# Mutating an antibody Fv against Sulfurisphaera tokodaii GlmS

Target, from glutamine–fructose-6-phosphate aminotransferase (GlmS): VIEEIKNAERVIVIGAGTSYHAGLYFSIELNRLGINSLPVIASEYYNVRSKKGDLVFAISQSGETIDVLQGIRMMRNSGAKIISLTNVIESAIARESDYKIYMRAGPEIGVAATKTFTTQLASILFILSVLKKENLKKMEK

Starting Fv: VH: QLQLQESGPGLVKPSETLTLTCTVSGGSISSRNYYWVWIRQPPGKGLEWIGHIYYSGRTYYNPSLKSRVTVSVDTSKNQFSLKLNSVAATDTALYYCARHDYGDSGSAFDIWGQGTLVTVSS VL: QSALTQPASVSGSPGQSITISCTGTSSDVGSYNLVSWYQQHPGKAPELMIYKVSNRPSGVSDRFSGSKSGNTASLTISGLQAEDEADYYCSSYTSDYTWVFGGGTKLTVL

Modelled complex:
């Protein structure tokens, strides 16, 4: 997964609602690391022209967000590879992705919406921490 | 509080075009998390999904009605509309507009209008 | 369309539990966790009771529960009450990017 992100010509990050906001944060941080990235509101996927060399990072806690599913189908048909970040094994989005990352949430303490966003951010922060470590190694050379 | 209200003629002649309008109040139709939906129910029968529209104009339709249906949106009036061409007696039904929440927190028809009866008769 | 099969009617006595089935195909109920259930009292608009197979909206009694196995979704009403007498419809997303409803089930409380 990390190598796919580093080697992509562009990382398209797609999500709906709070997942879009998590994806927006991820996209901003990827650009700060020198990785070309485009955040996409899932309901507006039809405005995005994808191509071979694009990597699509699809964020859906349920794995059943309809506009995310429809968006990744369109983008895969145009040659993009799909990574999904979801919490449901064998969900529609996970089944149709080339690579799958499953969120792991701890015991429920707060409201469901807060827990979902927190686990999405934790997963994103972990990915970013690995990418940042690799950038620091390059700069030391 | 968001509300939906259908309006339009109660009687339409066969072969003519049915036009209905749904007015959205207490909220904005220009929302990125909702589709705006038409559903009908013939007297004494079940529900039939007609189609829906996203506020930017993107539409999806029931294949059995696709050749006769147009759904449109007017964001300046906070309204969306149904046109059904070449109506017949079988198009007599109670017509509902509804909101479809399709994000991770929803994915159902969560708000419905009261419905408006349309009779197709000479 | 009646793409989803529901029994035409079910009945139960107050206090009992009843289950309404909704059978689709591998292209709808079987592929997506996007089944919802609607209650419709006579002369009224449908009301959402269950979404995404098993979730209850705020204000819906915990007597209503939903589940799915294979191509069949189920609505279960426990502790049946007279006010539960209504028509019930299931709905599902399809692989063709459309929505379908079941034919409806009339619940009679005896």

HC and LC mark the antibody's heavy and light chains, each numbered sequentially rather than by an antibody scheme. All structures and changes in binding here are computed, not measured.

The site centres on two target stretches, I41 to Y46 and S60 to R73, where acidic E44, E64 and D67 lie among polar groups and hydrophobic side chains such as I66. The HC loops cover the first stretch and reach target S19, T65, D67 and Q70. The LC loops gather around target E64, I66, Q70 and R73, extending to R95.

## 1. HC Y102R, LC S31A, LC Y93W

Predicted binding is far weaker with these mutations. In the starting Fv, HC Y102 in CDR-H3 lies against target S43 and D67 and hydrogen-bonds to the latter. LC Y93 touches target I66 and bonds to Q70, while the LC S31 backbone bonds to target R95. The variant cannot be placed reliably, so its contacts offer no explanation. The starting Fv remains the parent sequence.

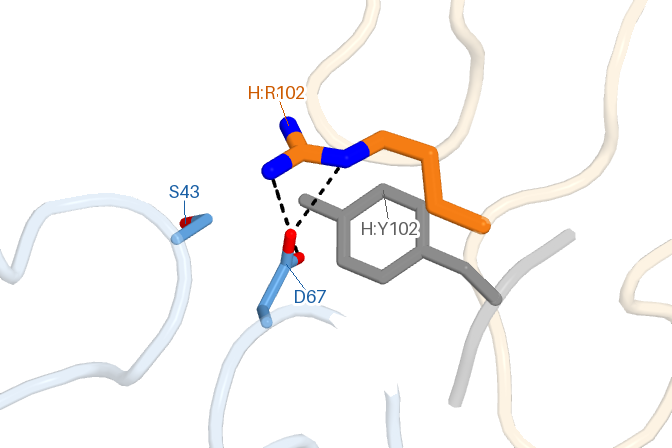
HC Y102R beside target S43 and D67, with the old side chain gray, the new one orange and target residues blue. Dashes in these pictures mark polar contacts in a single prediction; the text counts only contacts that most of the models share.

## 2. HC R32W, LC N33V, LC Y93D

This combination is expected to reduce affinity sharply and is dropped. HC R32 in CDR-H1 forms a salt bridge with target E44, which tryptophan cannot do. LC N33 rests against target E64, and aspartate at LC 93 would put a charge where a ring meets target I66. Any of these changes could matter, but the new pose is too uncertain to tell.

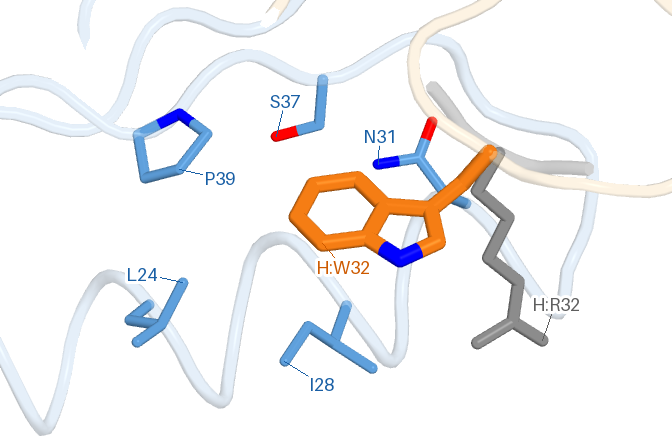
HC R32W with target L24, I28, N31, S37 and P39, the parent superimposed on the variant's pose.

## 3. HC N33S, HC H52N, HC H100T

Together these mutations are predicted to improve binding. HC H100 only grazes target I66, the other two original residues make no lasting contact, and neither do the replacements. A hydrogen bond from HC S56 to target Y46 is even lost. The contacts do not explain the gain, though smaller side chains may let the loops settle better. This variant becomes the parent sequence.

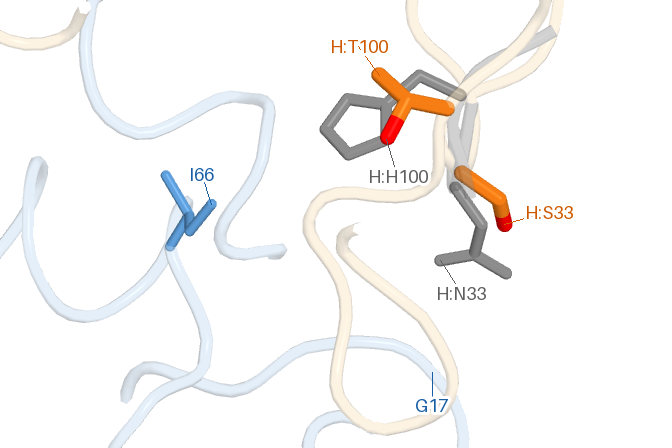
HC H100T and HC N33S, shown with target G17 and I66.

## 4. HC S56R, HC Y60N, LC S95G

Predicted binding is about the same, so the parent sequence stays. In CDR-H2, the new HC R56 forms a salt bridge with target E44 while HC R32 loses its own. HC N60 gives up the tyrosine's hydrogen bonds to target Y45 and Q70, and CDR-L3 loses contact with target R73. HC D104 gains bonds to the backbone of target Q61 and S62, so gains and losses may cancel.

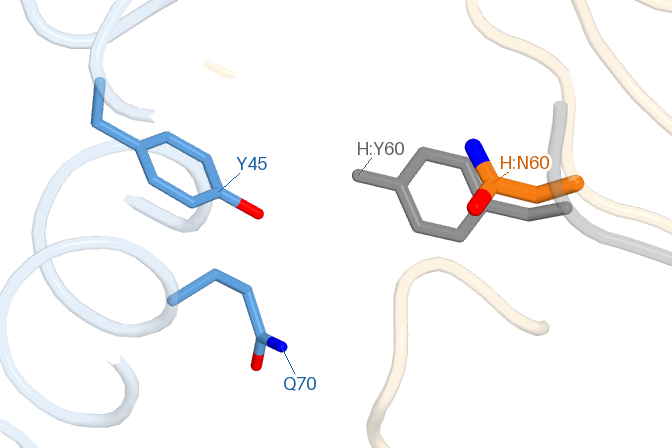
HC Y60N with target Y45 and Q70.

## 5. HC N52H, LC N33K

The pair is predicted to impair binding severely and is not kept. In the parent sequence, HC N52 has no stable target contact, whereas LC N33 in CDR-L1 sits against target E64 and bonds to it through its own backbone. Lysine might seem suited to a neighbouring glutamate, but could be too long here. With no dependable pose and two simultaneous changes, that remains a guess.

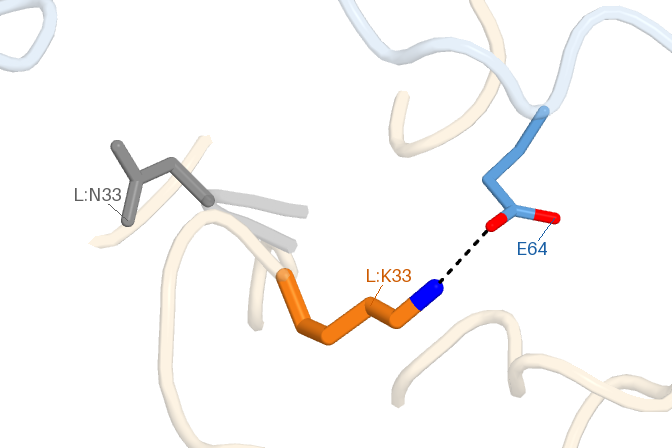
LC N33K with target E64, the parent overlaid on the variant's pose.

## 6. HC R32Y, HC S56R, HC A108Y

These mutations are predicted to be harmless overall, but bring no gain. HC Y32 keeps the arginine's contact with target I41 and backbone bond to S43, and lays its ring against E44. HC R56 takes over the salt bridge to target E44 and bonds to Y46, while HC Y108 reaches target I66. Possibly offsetting this, HC Y60 loses its bond to target Y45, and HC Y102 loses contacts with target I66 and D67. The parent sequence is unchanged.

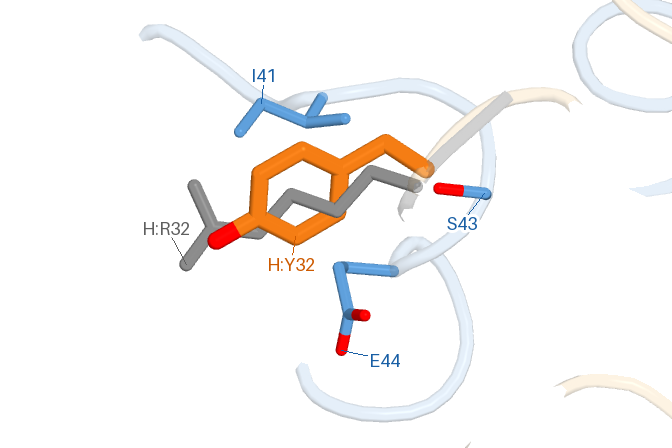
HC R32Y with target I41, S43 and E44.

## 7. HC N52H, LC S31Y

Expected affinity hardly moves, and neither mutation is carried forward. LC Y31 retains the backbone bond to target R95, leans on that residue and adds a hydrogen bond to target E96. HC H52 makes no persistent contact. Elsewhere, LC Y97 shifts from target R73 to Y45, and HC R32 loses its salt bridge. LC 31 appears to have room for a ring, plausibly because its original bond uses the backbone.

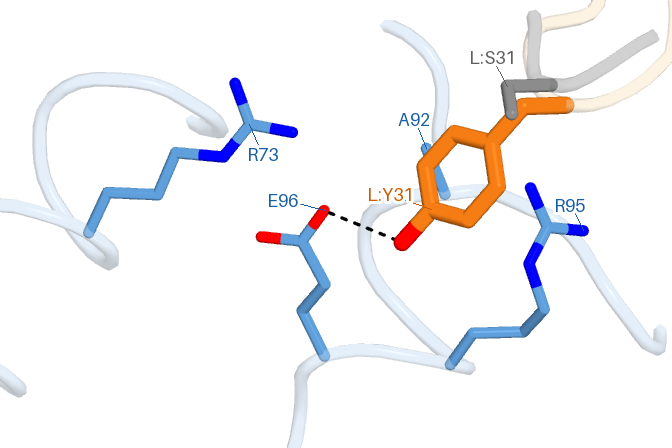
LC S31Y among target R73, A92, R95 and E96.

## 8. HC D104E, LC D96S

This variant is expected to enhance affinity slightly and becomes the parent sequence. HC E104 in CDR-H3 preserves the aspartate's hydrogen bonds to target S19 and T65. Longer by a methylene, it also touches target S60 and bonds to the Q61 backbone. Extra reach into this polar patch is a plausible benefit, but LC D96S may contribute despite having no steady contact before or after.

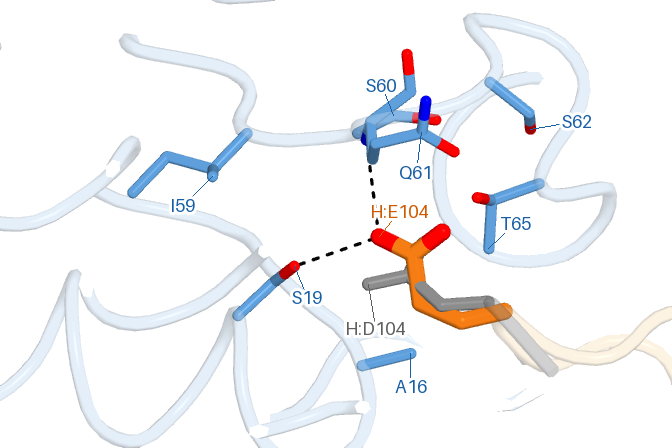
HC D104E with target A16, S19, I59, S60, Q61, S62 and T65.

## 9. HC N52H, LC S96D

Restoring these two starting residues is predicted to be harmful, so the parent sequence stands. Neither position holds a target contact in either form, which suggests an indirect effect such as loop shape or charge. HC N52H also occurs in the neutral variant 7, so the loss cannot be assigned to histidine alone.

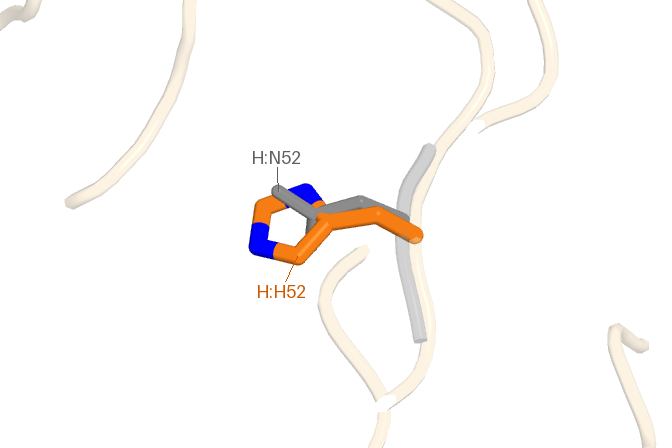
HC N52H, with no target residue near enough to draw.

## 10. LC L34R

Predicted binding is much weaker after this single mutation, which is discarded. LC L34 in CDR-L1 nestles against target E64 and I66, and the arginine variant has no reliable pose. A long, charged side chain probably fits poorly against isoleucine, even with a glutamate nearby.

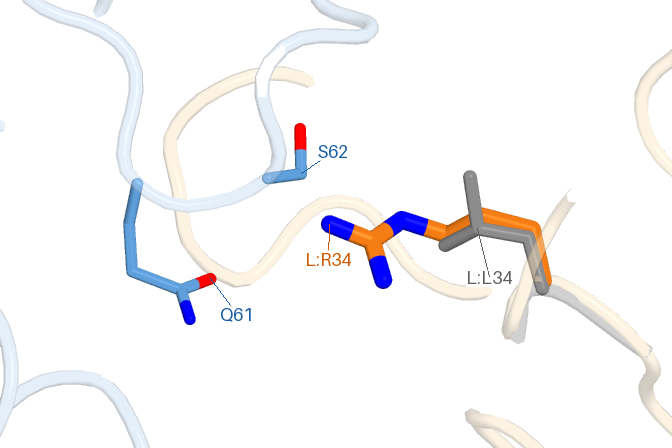
LC L34R with target Q61 and S62, the parent superimposed on the variant's pose.

## 11. HC R32Y, HC S33T, LC S95G

This set is expected to reduce affinity and is not retained. HC R32 has no salt bridge in the current parent sequence, and tyrosine preserves its contacts while adding one with target E44. HC T33 makes no stable contact, and LC 95 still just brushes target R73. The cost may lie elsewhere: although LC Y97 gains contacts with target I66 and D67, HC Y60 loses its bonds to target Y45 and Q70, and HC Y102 no longer rests on target D67.

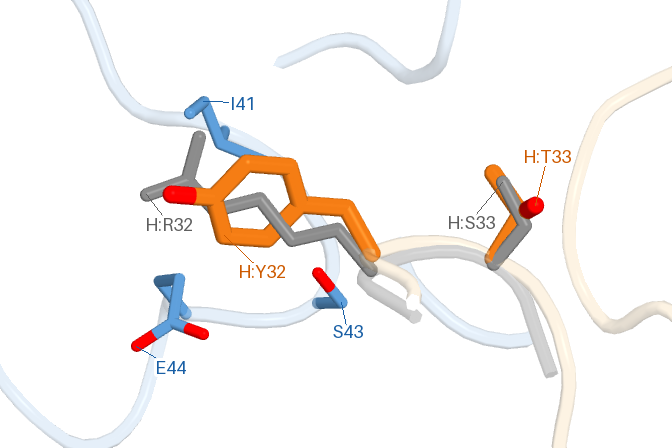
HC R32Y and HC S33T with target I41, S43 and E44.

## 12. HC R32Y, HC S107V

Predicted binding is essentially unchanged, and so is the parent sequence. HC Y32 again covers target I41 and E44 and keeps the backbone bond to S43. HC 107 engages the target as neither serine nor valine, while HC E104 settles against target S19. The added contacts bring no evident advantage.

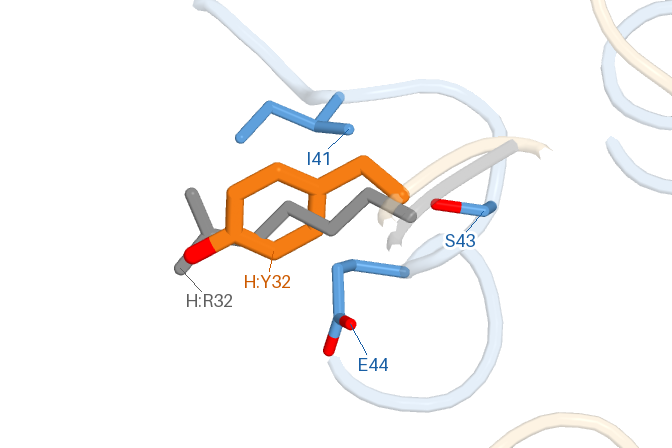
HC R32Y alongside target I41, S43 and E44.

## 13. HC R32Y, HC S33T, HC S56R

These mutations are predicted to be slightly helpful and enter the parent sequence. HC Y32 adds its ring contact with target E44, and HC R56 makes a salt bridge to E44 where serine had no steady contact. HC T33 remains uninvolved. Variant 11 shares the first two mutations, which suggests that arginine helps here, but it also carries LC S95G. Since HC S56R appears in the neutral variants 4 and 6, any benefit probably depends on context.

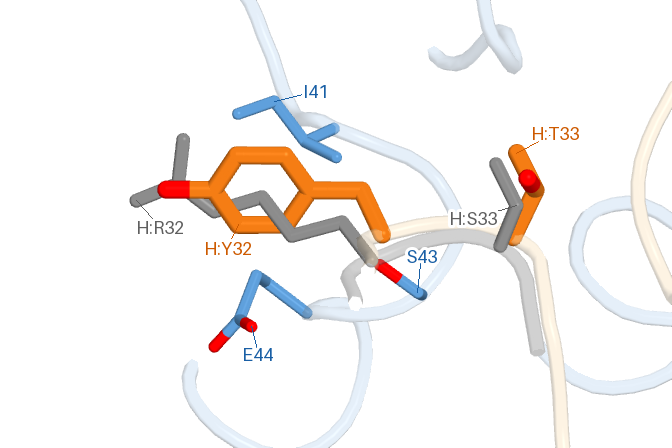
HC R32Y and HC S33T, drawn with target I41, S43 and E44.

## 14. HC Y54T

This mutation is predicted to impair binding greatly and is rejected. HC Y54 in CDR-H2 both presses against and hydrogen-bonds to target S43 and E44, whereas threonine holds neither. HC Y32 also loses target I41, and HC R58 loses its bond to the target S43 backbone. New contacts elsewhere do not compensate. Threonine has a hydroxyl, but apparently the ring is needed to deliver it and support the neighbours.

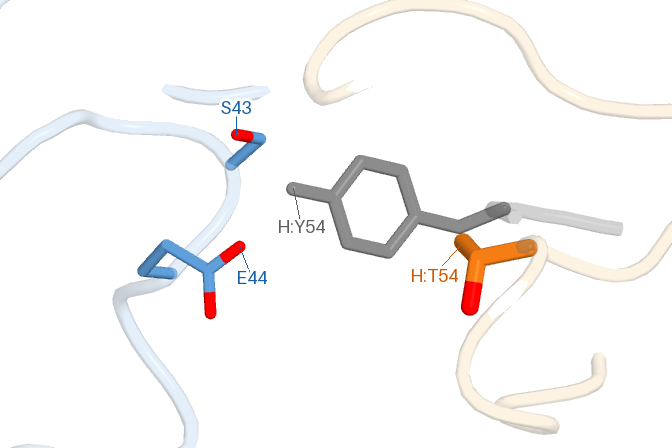
HC Y54T with target S43 and E44.

## The final design and what the target favors

Variant 13 is the best overall: VH: QLQLQESGPGLVKPSETLTLTCTVSGGSISSYTYYWVWIRQPPGKGLEWIGNIYYRGRTYYNPSLKSRVTVSVDTSKNQFSLKLNSVAATDTALYYCARTDYGESGSAFDIWGQGTLVTVSS VL: QSALTQPASVSGSPGQSITISCTGTSSDVGSYNLVSWYQQHPGKAPELMIYKVSNRPSGVSDRFSGSKSGNTASLTISGLQAEDEADYYCSSYTSSYTWVFGGGTKLTVL

It carries HC R32Y, N33T, H52N, S56R, H100T and D104E, plus LC D96S. Its predicted binding is far stronger than that of the starting Fv, and its interface is modelled with confidence.

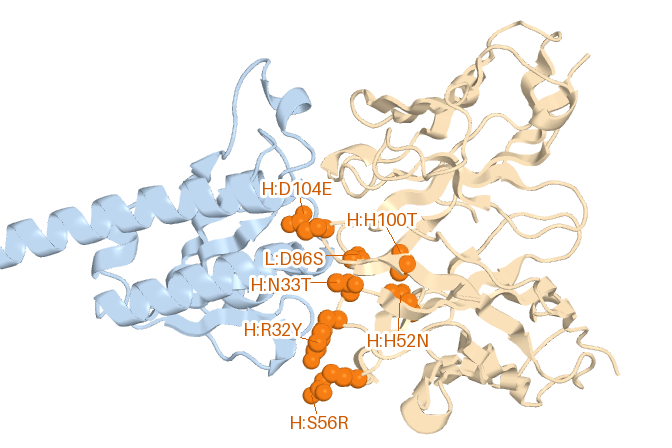
The final complex, with the target pale blue, the Fv pale orange and side chains that differ from the start as orange spheres.

The predictions most clearly favor keeping HC Y54 against target S43 and E44, and hydrophobic LC L34 against target E64 and I66. The modelled interface also rests on aromatics: HC Y35, Y60 and Y102, and LC Y32, Y93, Y97 and W99. Their rings cover the target helix from I66 to R73, and several add hydrogen bonds.

Smaller predicted gains come with combinations that place glutamate at HC 104 near target S19, Q61 and T65, or tyrosine at HC 32 and arginine at HC 56 around target E44. Compact polar residues at HC 33, 52 and 100 are favored as a group, despite making no steady contact.

The predictions argue against shortening HC Y54 to threonine or putting arginine at LC 34. With less certainty, since the mutations come in groups, they also disfavor charged replacements for HC Y102, LC N33 and LC Y93. An acidic site does not make a positive charge welcome at every position.